The target is a lipoprotein from Cyanophyceae, possibly a single domain of it: MWCKYSFITSVSLSLALLVTGCENKTSQCQRLIQVVNEGNALIDQNKGKQAITSLQLSKDLEAIDTALEELKLADPKLKEYQSRFQKVFDNLSQAIAKAAKALAAAKTAEASPTGREKIKKARTEIDTALTAAAKTAGKESDTLMNDLNKHCSQSE

The starting design is a 66-residue minibinder: MKKYTEKEKEEIKSAPFSQQKSILLIKLDILDKIDKIEDFLEENKGNPEDIEEYKKLKKELKKVKI

Predicted starting complex, target first:
Amino acid sequence: MWCKYSFITSVSLSLALLVTGCENKTSQCQRLIQVVNEGNALIDQNKGKQAITSLQLSKDLEAIDTALEELKLADPKLKEYQSRFQKVFDNLSQAIAKAAKALAAAKTAEASPTGREKIKKARTEIDTALTAAAKTAGKESDTLMNDLNKHCSQSE
Amino acid sequence: MKKYTEKEKEEIKSAPFSQQKSILLIKLDILDKIDKIEDFLEENKGNPEDIEEYKKLKKELKKVKI
């Protein structure tokens, strides 16, 4: 065991410092999966919560990116998954921000020929941004989650 | 001006859970409301005679949070 206490000369504060540098794969897996699950839950409308398609959702997804960056992982595969998930959530954050801005513009559309054109433009922008996000970031997230769960189910 | 049919929407809703599906569901929810407004304005060439129906459709769109 890498983190044994056999040669520790001081008990209280020194012990805490020595232990914080050693984390097994199971604990690293749990921390990474927990942050990814939090990010995925922001998007999952099937949990009985109203979807938040907003600039706030975009900011919350960027906060997940930051939380991922702050994970201290030693396992090389978990580091790879961490980096790829950061790209996923960054791409989702950007797509959601684009959709939210287009929706805000659509909400200002008047009952007029000008308003009709605003609606058509907003529709195109939302459809394009979220279709692309589903095909790229959404698909990558699904692939990564399967790979992460498989890796973390293996003792080695 | 291609819009999702009810059959296409049902195919997405019936798919197994995935993040890809979840993003598509967000899109469909927003576009359903926008498409109703677009159809109304197109039928009235952007100058609707029924302001009350337009207000109703806009109220539904405004429920989608920014």

The site is mostly helical. It mixes nonpolar target residues (Ile43, Leu92, Leu103, Ile119, Ile126, Leu130) with basic ones (Lys107, Arg116, Lys120, Arg123) and acidic ones (Asp127, Asp142). The binder lays its second helix along it, while its third helix and tail meet target residues between 103 and 111.

Every structure and outcome here is a computer's prediction, not a laboratory measurement. Each round mutates the template, the best binder so far, which stays unchanged unless a variant beats it.

## Round 1

Q: What would you expect Gln20Tyr and Leu41Phe to do to binding?

A: Probably nothing. Tyr20 adds contacts with the target's Lys135 and Lys139, and Phe41 with its Gly115, but binder Gly46 loses a backbone hydrogen bond to target Ser112. Gains and losses may cancel.

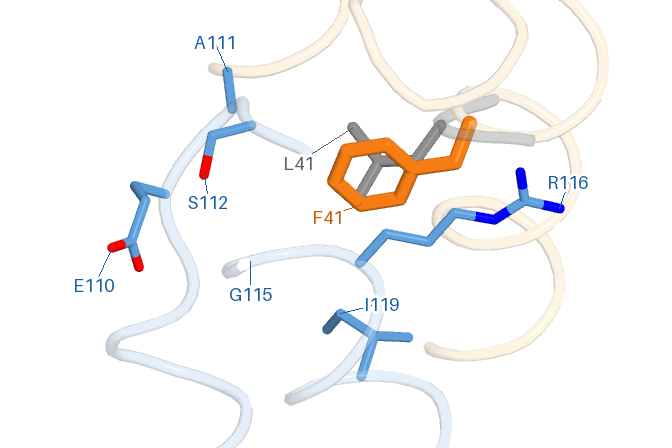
Leu41Phe near target Ala111, Gly115 and Arg116, with the old side chain gray, the new orange and target residues blue. Throughout, dashed lines are the polar contacts of just the one model drawn; a bond that most other predictions lack is treated as absent in the text.

## Round 2

Q: Briefly, what is the expected effect of Gln19Leu and Leu31Lys?

A: They are expected to diminish binding. Leu19 finds the target's nonpolar Ile43 and Leu92. Lys31 forms a salt bridge with target Asp127 but gives up packing against Arg123 and Ile126, and the binder shifts. The new charge pair may not repay that loss.

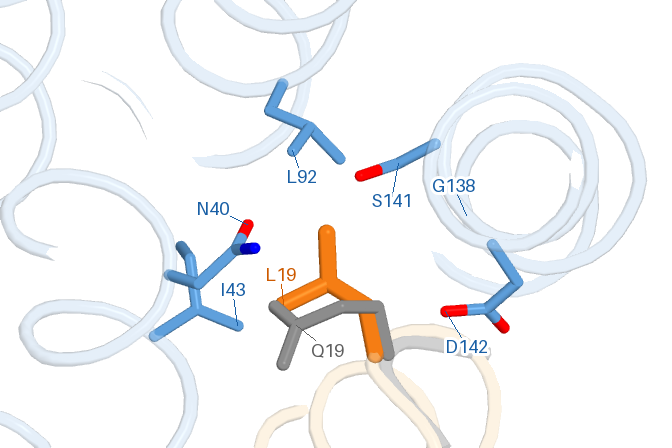
Gln19Leu near target Asn40, Ile43 and Leu92.

## Round 3

Q: Do Asp35Tyr and Glu42Asp strengthen binding?

A: No, predicted binding gets far weaker, and the binder cannot be placed reliably. The original residues pair with the target's Arg123 and Arg116, respectively. Aspartate keeps its charge, so the neutral, bulky tyrosine is the likelier suspect.

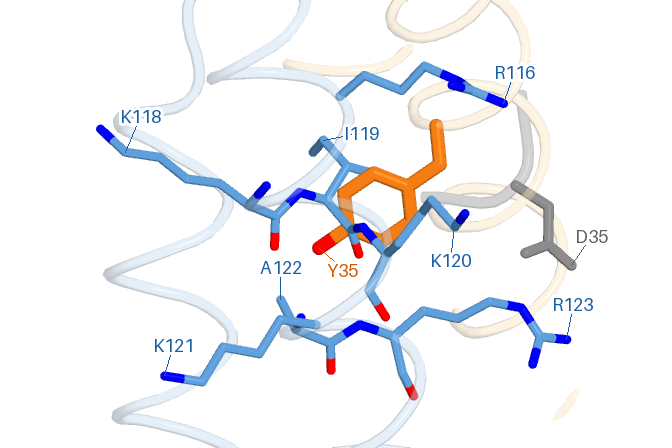
Asp35Tyr near target Arg123, with the variant overlaid on the earlier pose.

## Round 4

Q: What should Leu25Lys and Tyr54Phe do to binding?

A: Probably nothing. Position 25 hardly meets the target either way. Lacking a hydroxyl, Phe54 loses hydrogen bonds to the backbone of target Ala109 and Glu110 but still rests against Glu110 and Ala111, suggesting that the ring matters more.

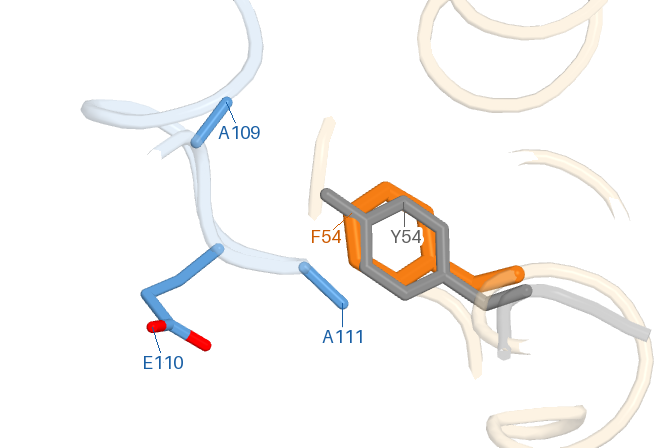
Tyr54Phe beside target Ala109, Glu110 and Ala111.

## Round 5

Q: What effect is expected from Lys27Tyr and Ile66Ser?

A: Binding is expected to fall sharply. Tyr27 trades a salt bridge with target Asp127 for a hydrogen bond, and neighboring Leu31 loses packing, perhaps through crowding. Small, polar Ser66 lets go of target Ala104 and Lys107. Either could be responsible.

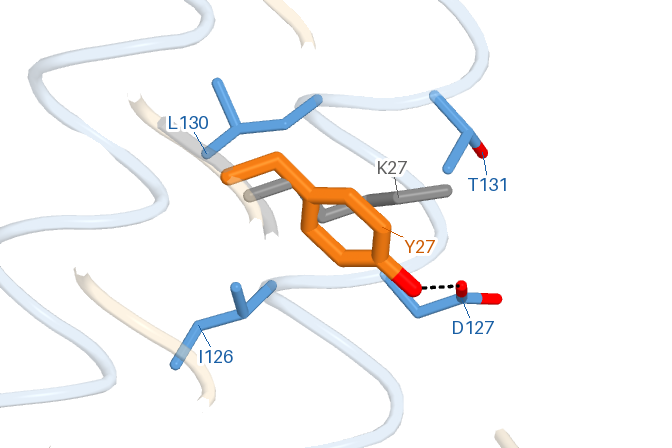
Lys27Tyr among target Ile126, Asp127, Leu130 and Thr131.

## Round 6

Q: Do Phe17Tyr and Lys27Leu strengthen binding?

A: No, predicted binding gets weaker. Leu27 keeps target Leu130 but cannot make lysine's polar bonds to Asp127 and Thr131. Tyr17 moves from target Asp44 to Lys47, and nearby binder Gln19 loses its hold on target Ser141 and Asp142.

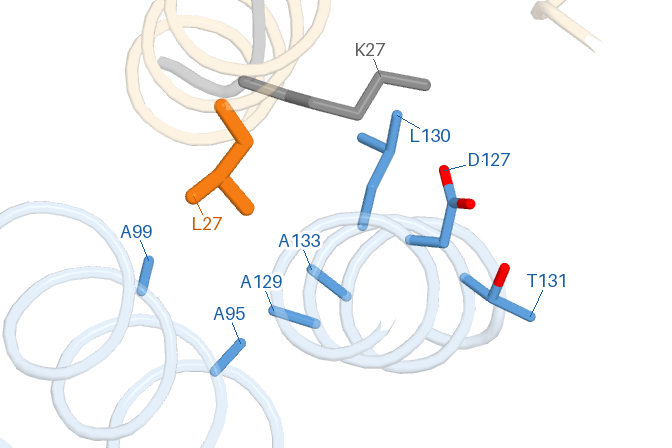
Lys27Leu near target Asp127, Leu130 and Thr131.

## Round 7

Q: What would you expect of Leu25Gln and Leu41Phe?

A: They probably weaken binding greatly, and no dependable pose emerges. Leu25 only grazes the target, and Phe41 is tolerated in round 1, so the contacts do not explain this.

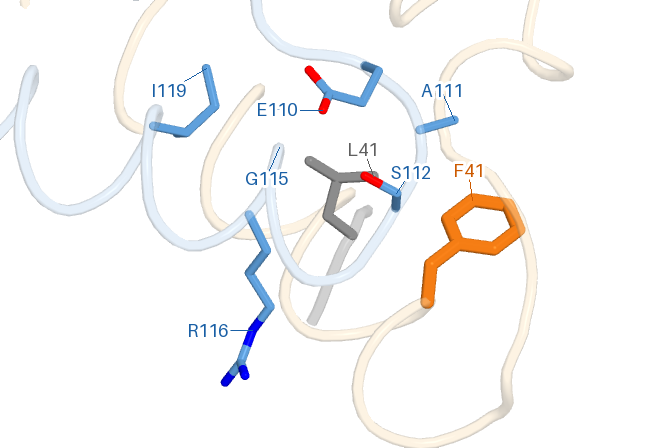
Leu41Phe near target Ala111 and Arg116, with the variant overlaid on the earlier pose.

## Round 8

Q: In short, how should Phe17Ile and Leu41Pro affect binding?

A: They are expected to diminish it greatly. Ile17 leaves target Asp44, Pro41 leaves Ala111 and Arg116, and the binder shifts. Proline lacks the backbone hydrogen a helix needs, so it may distort the second helix.

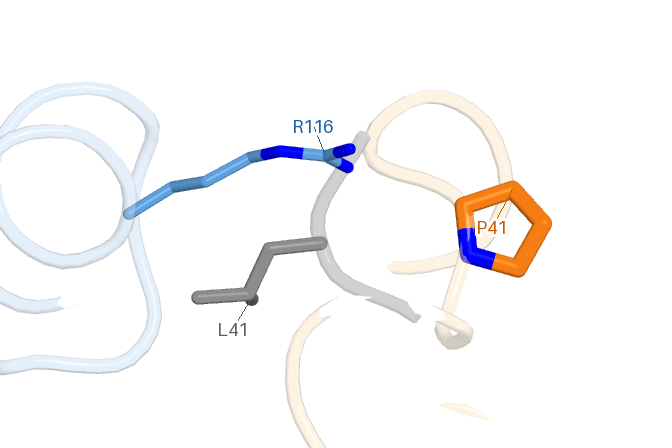
Leu41Pro near target Arg116, with the old binder overlaid on the new pose.

## Round 9

Q: Do Leu25Phe and Glu42Ala strengthen binding?

A: No, it is predicted to weaken. Phe25 reaches target Lys47. Ala42 still touches target Arg116 but has no charge to pair with it, a plausible cause of the decline.

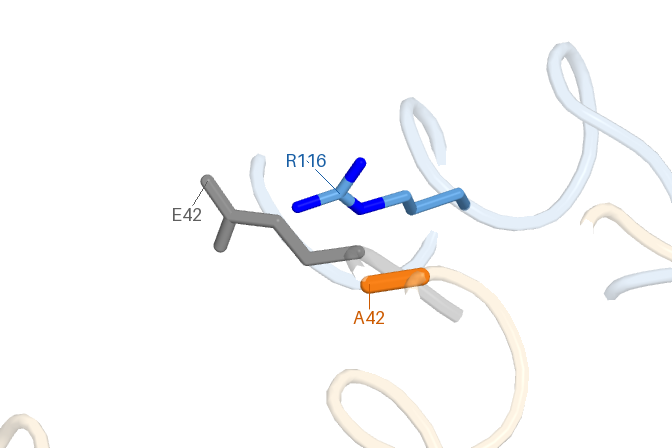
Glu42Ala beside target Arg116.

## Round 10

Q: What would you expect Lys21His and Lys65Trp to do?

A: Probably weaken binding. Position 21 stays clear of the target, while Trp65 settles against its Thr53, Ser54 and Leu103. Binder Glu38, Glu42 and Gly46 all lose contacts, so accommodating the large ring may cost more than it brings.

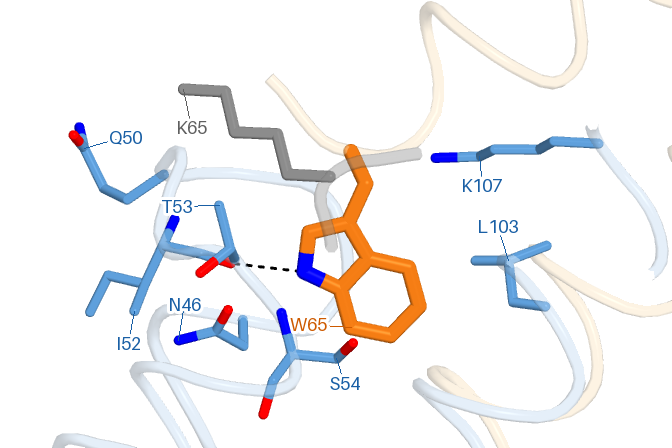
Lys65Trp near target Thr53, Ser54 and Leu103.

## Round 11

Q: What is the expected effect of Ser18Leu and Lys27Gln?

A: Binding is expected to diminish. Gln27 hydrogen-bonds to target Asp127 and Thr131 but forfeits the salt bridge. Leu18 puts a nonpolar group against the target's charged Asp142, probably a poor match.

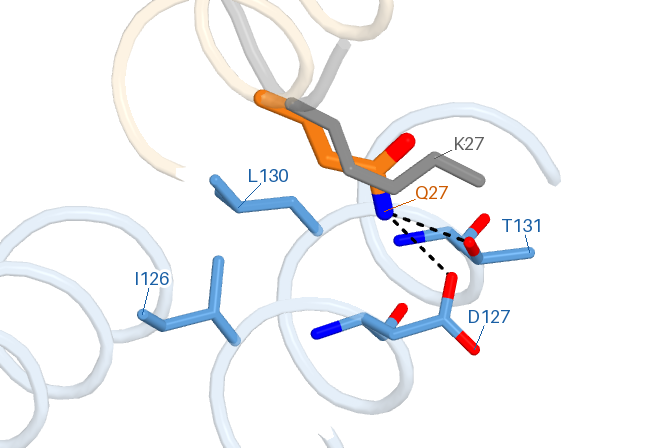
Lys27Gln near target Asp127, Leu130 and Thr131.

## Round 12

Q: Do Ser18Glu and Glu38Trp strengthen binding?

A: No, predicted binding gets far weaker. The binder docks differently, with Glu18 making no lasting contact. Position 38 leaves target Ile119 and Lys120 for Ala111, Ser112 and Arg116, suggesting that tryptophan does not fit glutamate's place.

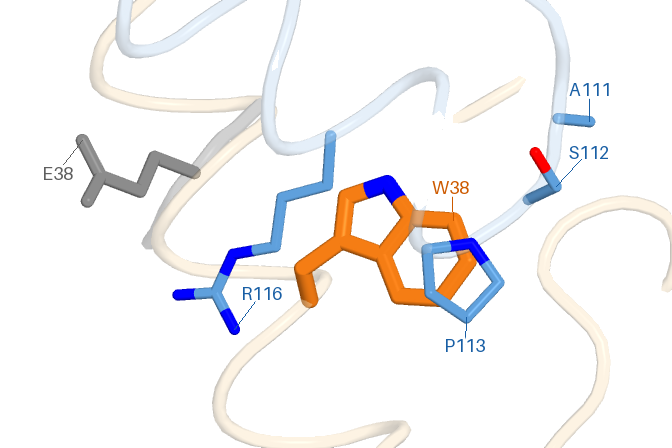
Glu38Trp near target Ala111, Ser112 and Arg116, with the old binder overlaid on the new pose.

## Round 13

Q: What should Lys2Arg and Glu42Asp do to binding?

A: Probably strengthen it, and this variant becomes the template. Position 2 loses a backbone hydrogen bond to target Arg123. The shorter Asp42, however, bridges both Arg116 and Lys120 on the target, and binder Glu38 also pairs with Lys120. This charge network is a likely, though unisolated, source of the gain.

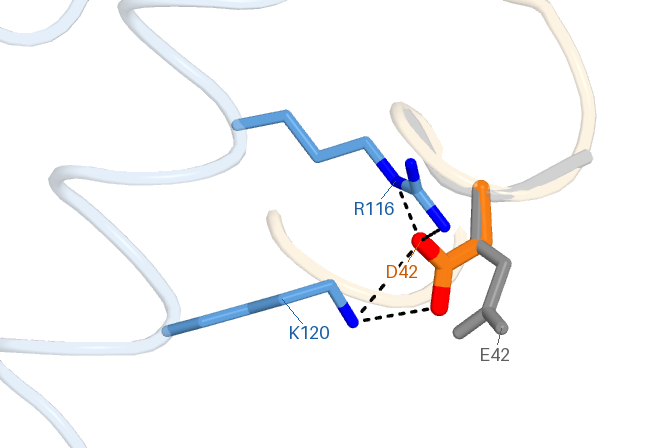
Glu42Asp with target Arg116 and Lys120.

## Round 14

Q: Briefly, what effect do you expect from Ile30Leu and Glu38Gly?

A: They are expected to diminish binding. Leu30 keeps its contact with target Ile126. Gly38 has no side chain to cover target Ile119 or pair with Lys120, and binder Asp42 loses its Lys120 bridge too. Glycine may also loosen the helix.

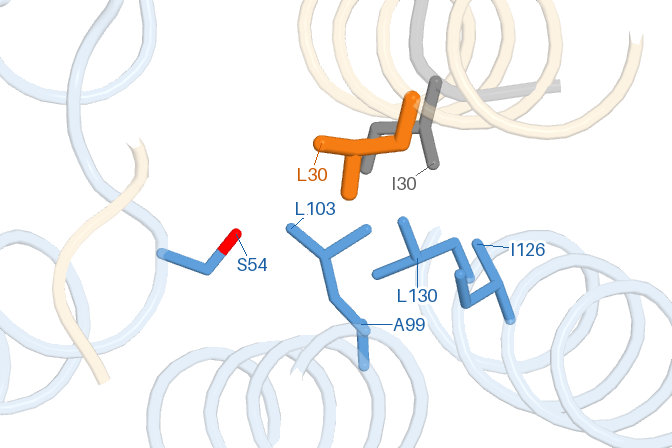
Ile30Leu near target Leu103, Ile126 and Leu130.

## Round 15

Q: Do Leu41Phe and Lys62Arg strengthen binding?

A: No, predicted binding gets far weaker, with no trustworthy pose to explain why. The original residues lie against target Arg116 and Lys107, respectively. Phe41 looks risky, though round 1 shows that it can be accommodated.

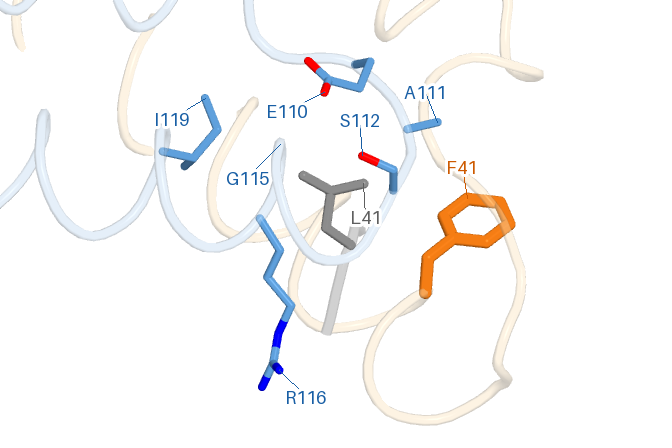
Leu41Phe near target Gly115 and Arg116, with the variant overlaid on the earlier pose.

## Round 16

Q: What would you expect Gln20Asn and Lys45Arg to do?

A: Probably nothing. Asn20 keeps its contacts with target Ala134 and Asp142 and adds a hydrogen bond to Ala134's backbone. Position 45 has little contact to lose, and both mutations preserve the side chain's character.

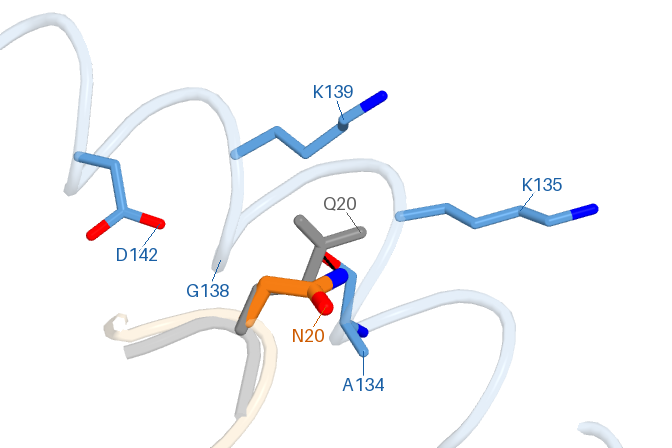
Gln20Asn near target Ala134 and Asp142.

## Round 17

Q: What is the expected effect of Lys3Arg and Gln20Glu?

A: They are expected to enhance binding, giving a new template. The mutated residues' contacts do not explain it: Arg3 approaches target Arg123, and Glu20 target Asp142, both like-charge pairings. New contacts from binder Met1 to target Arg123 and Thr124, and from Tyr4 to target Asp127, may contribute.

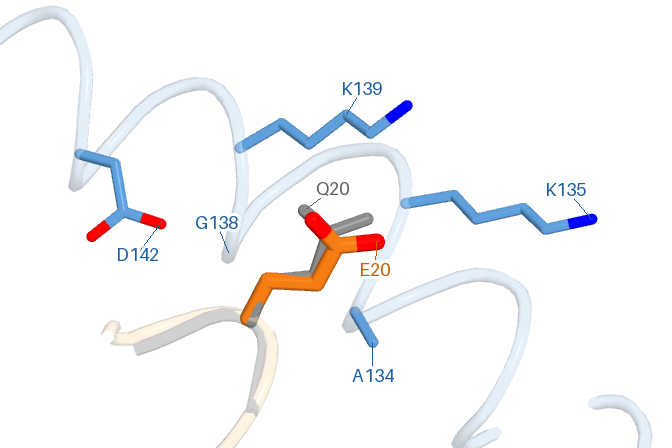
Gln20Glu near target Lys135, Lys139 and Asp142.

## Round 18

Q: Do Lys27Leu and Lys58Met strengthen binding?

A: Yes, in the prediction they do, and both enter the template. Leu27 gives up its polar bonds but nestles against target Ile126 and Leu130, where in round 6 it reaches only Leu130. Met58 lies against target Lys107, removing a possible repulsion. Leucine's value thus seems to depend on its surroundings, or Met58 supplies the gain.

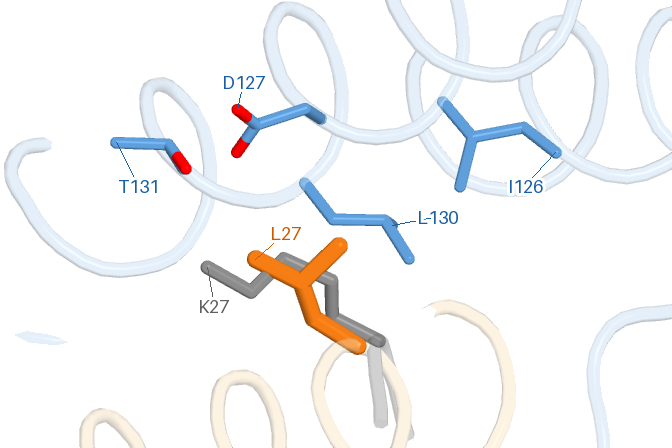
Lys27Leu among target Ile126, Asp127, Leu130 and Thr131.

## Round 19

Q: What should Leu27Tyr and Asp29Ile do to binding?

A: Probably weaken it. Tyr27 keeps target Ile126 and Leu130 and hydrogen-bonds to Asp127, while Ile29 touches target Lys49. Binder Ser22 loses target Ile43, but contacts mostly increase, so they do not account for the decline.

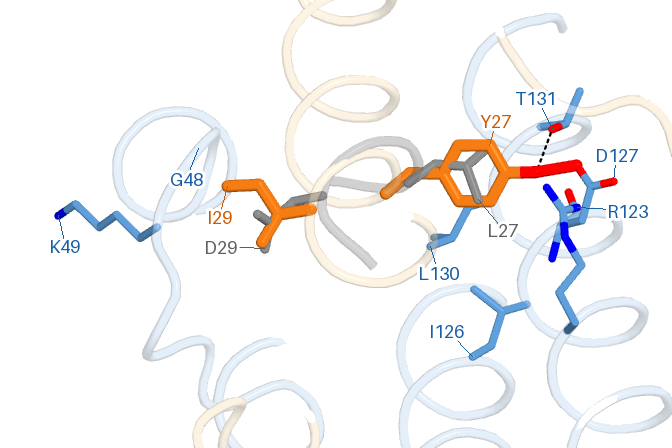
Leu27Tyr and Asp29Ile near target Lys49, Ile126, Asp127 and Leu130.

## The best design

The best design comes from round 18: MRRYTEKEKEEIKSAPFSQEKSILLILLDILDKIDKIEDFLDENKGNPEDIEEYKKLMKELKKVKI

It carries Lys2Arg, Lys3Arg, Gln20Glu, Lys27Leu, Glu42Asp and Lys58Met. It is predicted to bind far better than the starting design, with a confidently modelled interface.

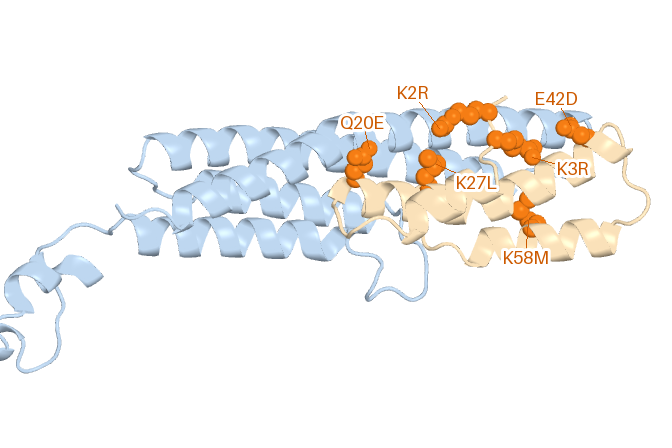
The final complex, with the target pale blue, the binder pale orange and the changed side chains as orange spheres.

## What this target wants

The predictions favor an intact second helix with a nonpolar face: binder Ile23 against target Leu92, Leu130 and Ala134, Leu27 and Ile30 against Ile126, and Ile37 against Ile119. Further along, they favor acids at binder positions 35, 38 and 42, pairing with the target's Arg123, Lys120 and Arg116, and leucine at 41.

Beyond that helix, the favored design sets an aromatic ring at binder position 54 against target Glu110 and Ala111. Nonpolar Met58, Leu61, Val64 and Ile66 gather around target Leu103 and Lys107. Position 20 accepts several side chains while keeping its backbone hydrogen bond to target Asp142.

Because every mutation comes paired, individual blame is uncertain. Still, the predictions argue against removing any of the three acids, putting proline or glycine in the helix, placing lysine at 31 or serine at 66, and introducing large rings at 27, 41 or 65.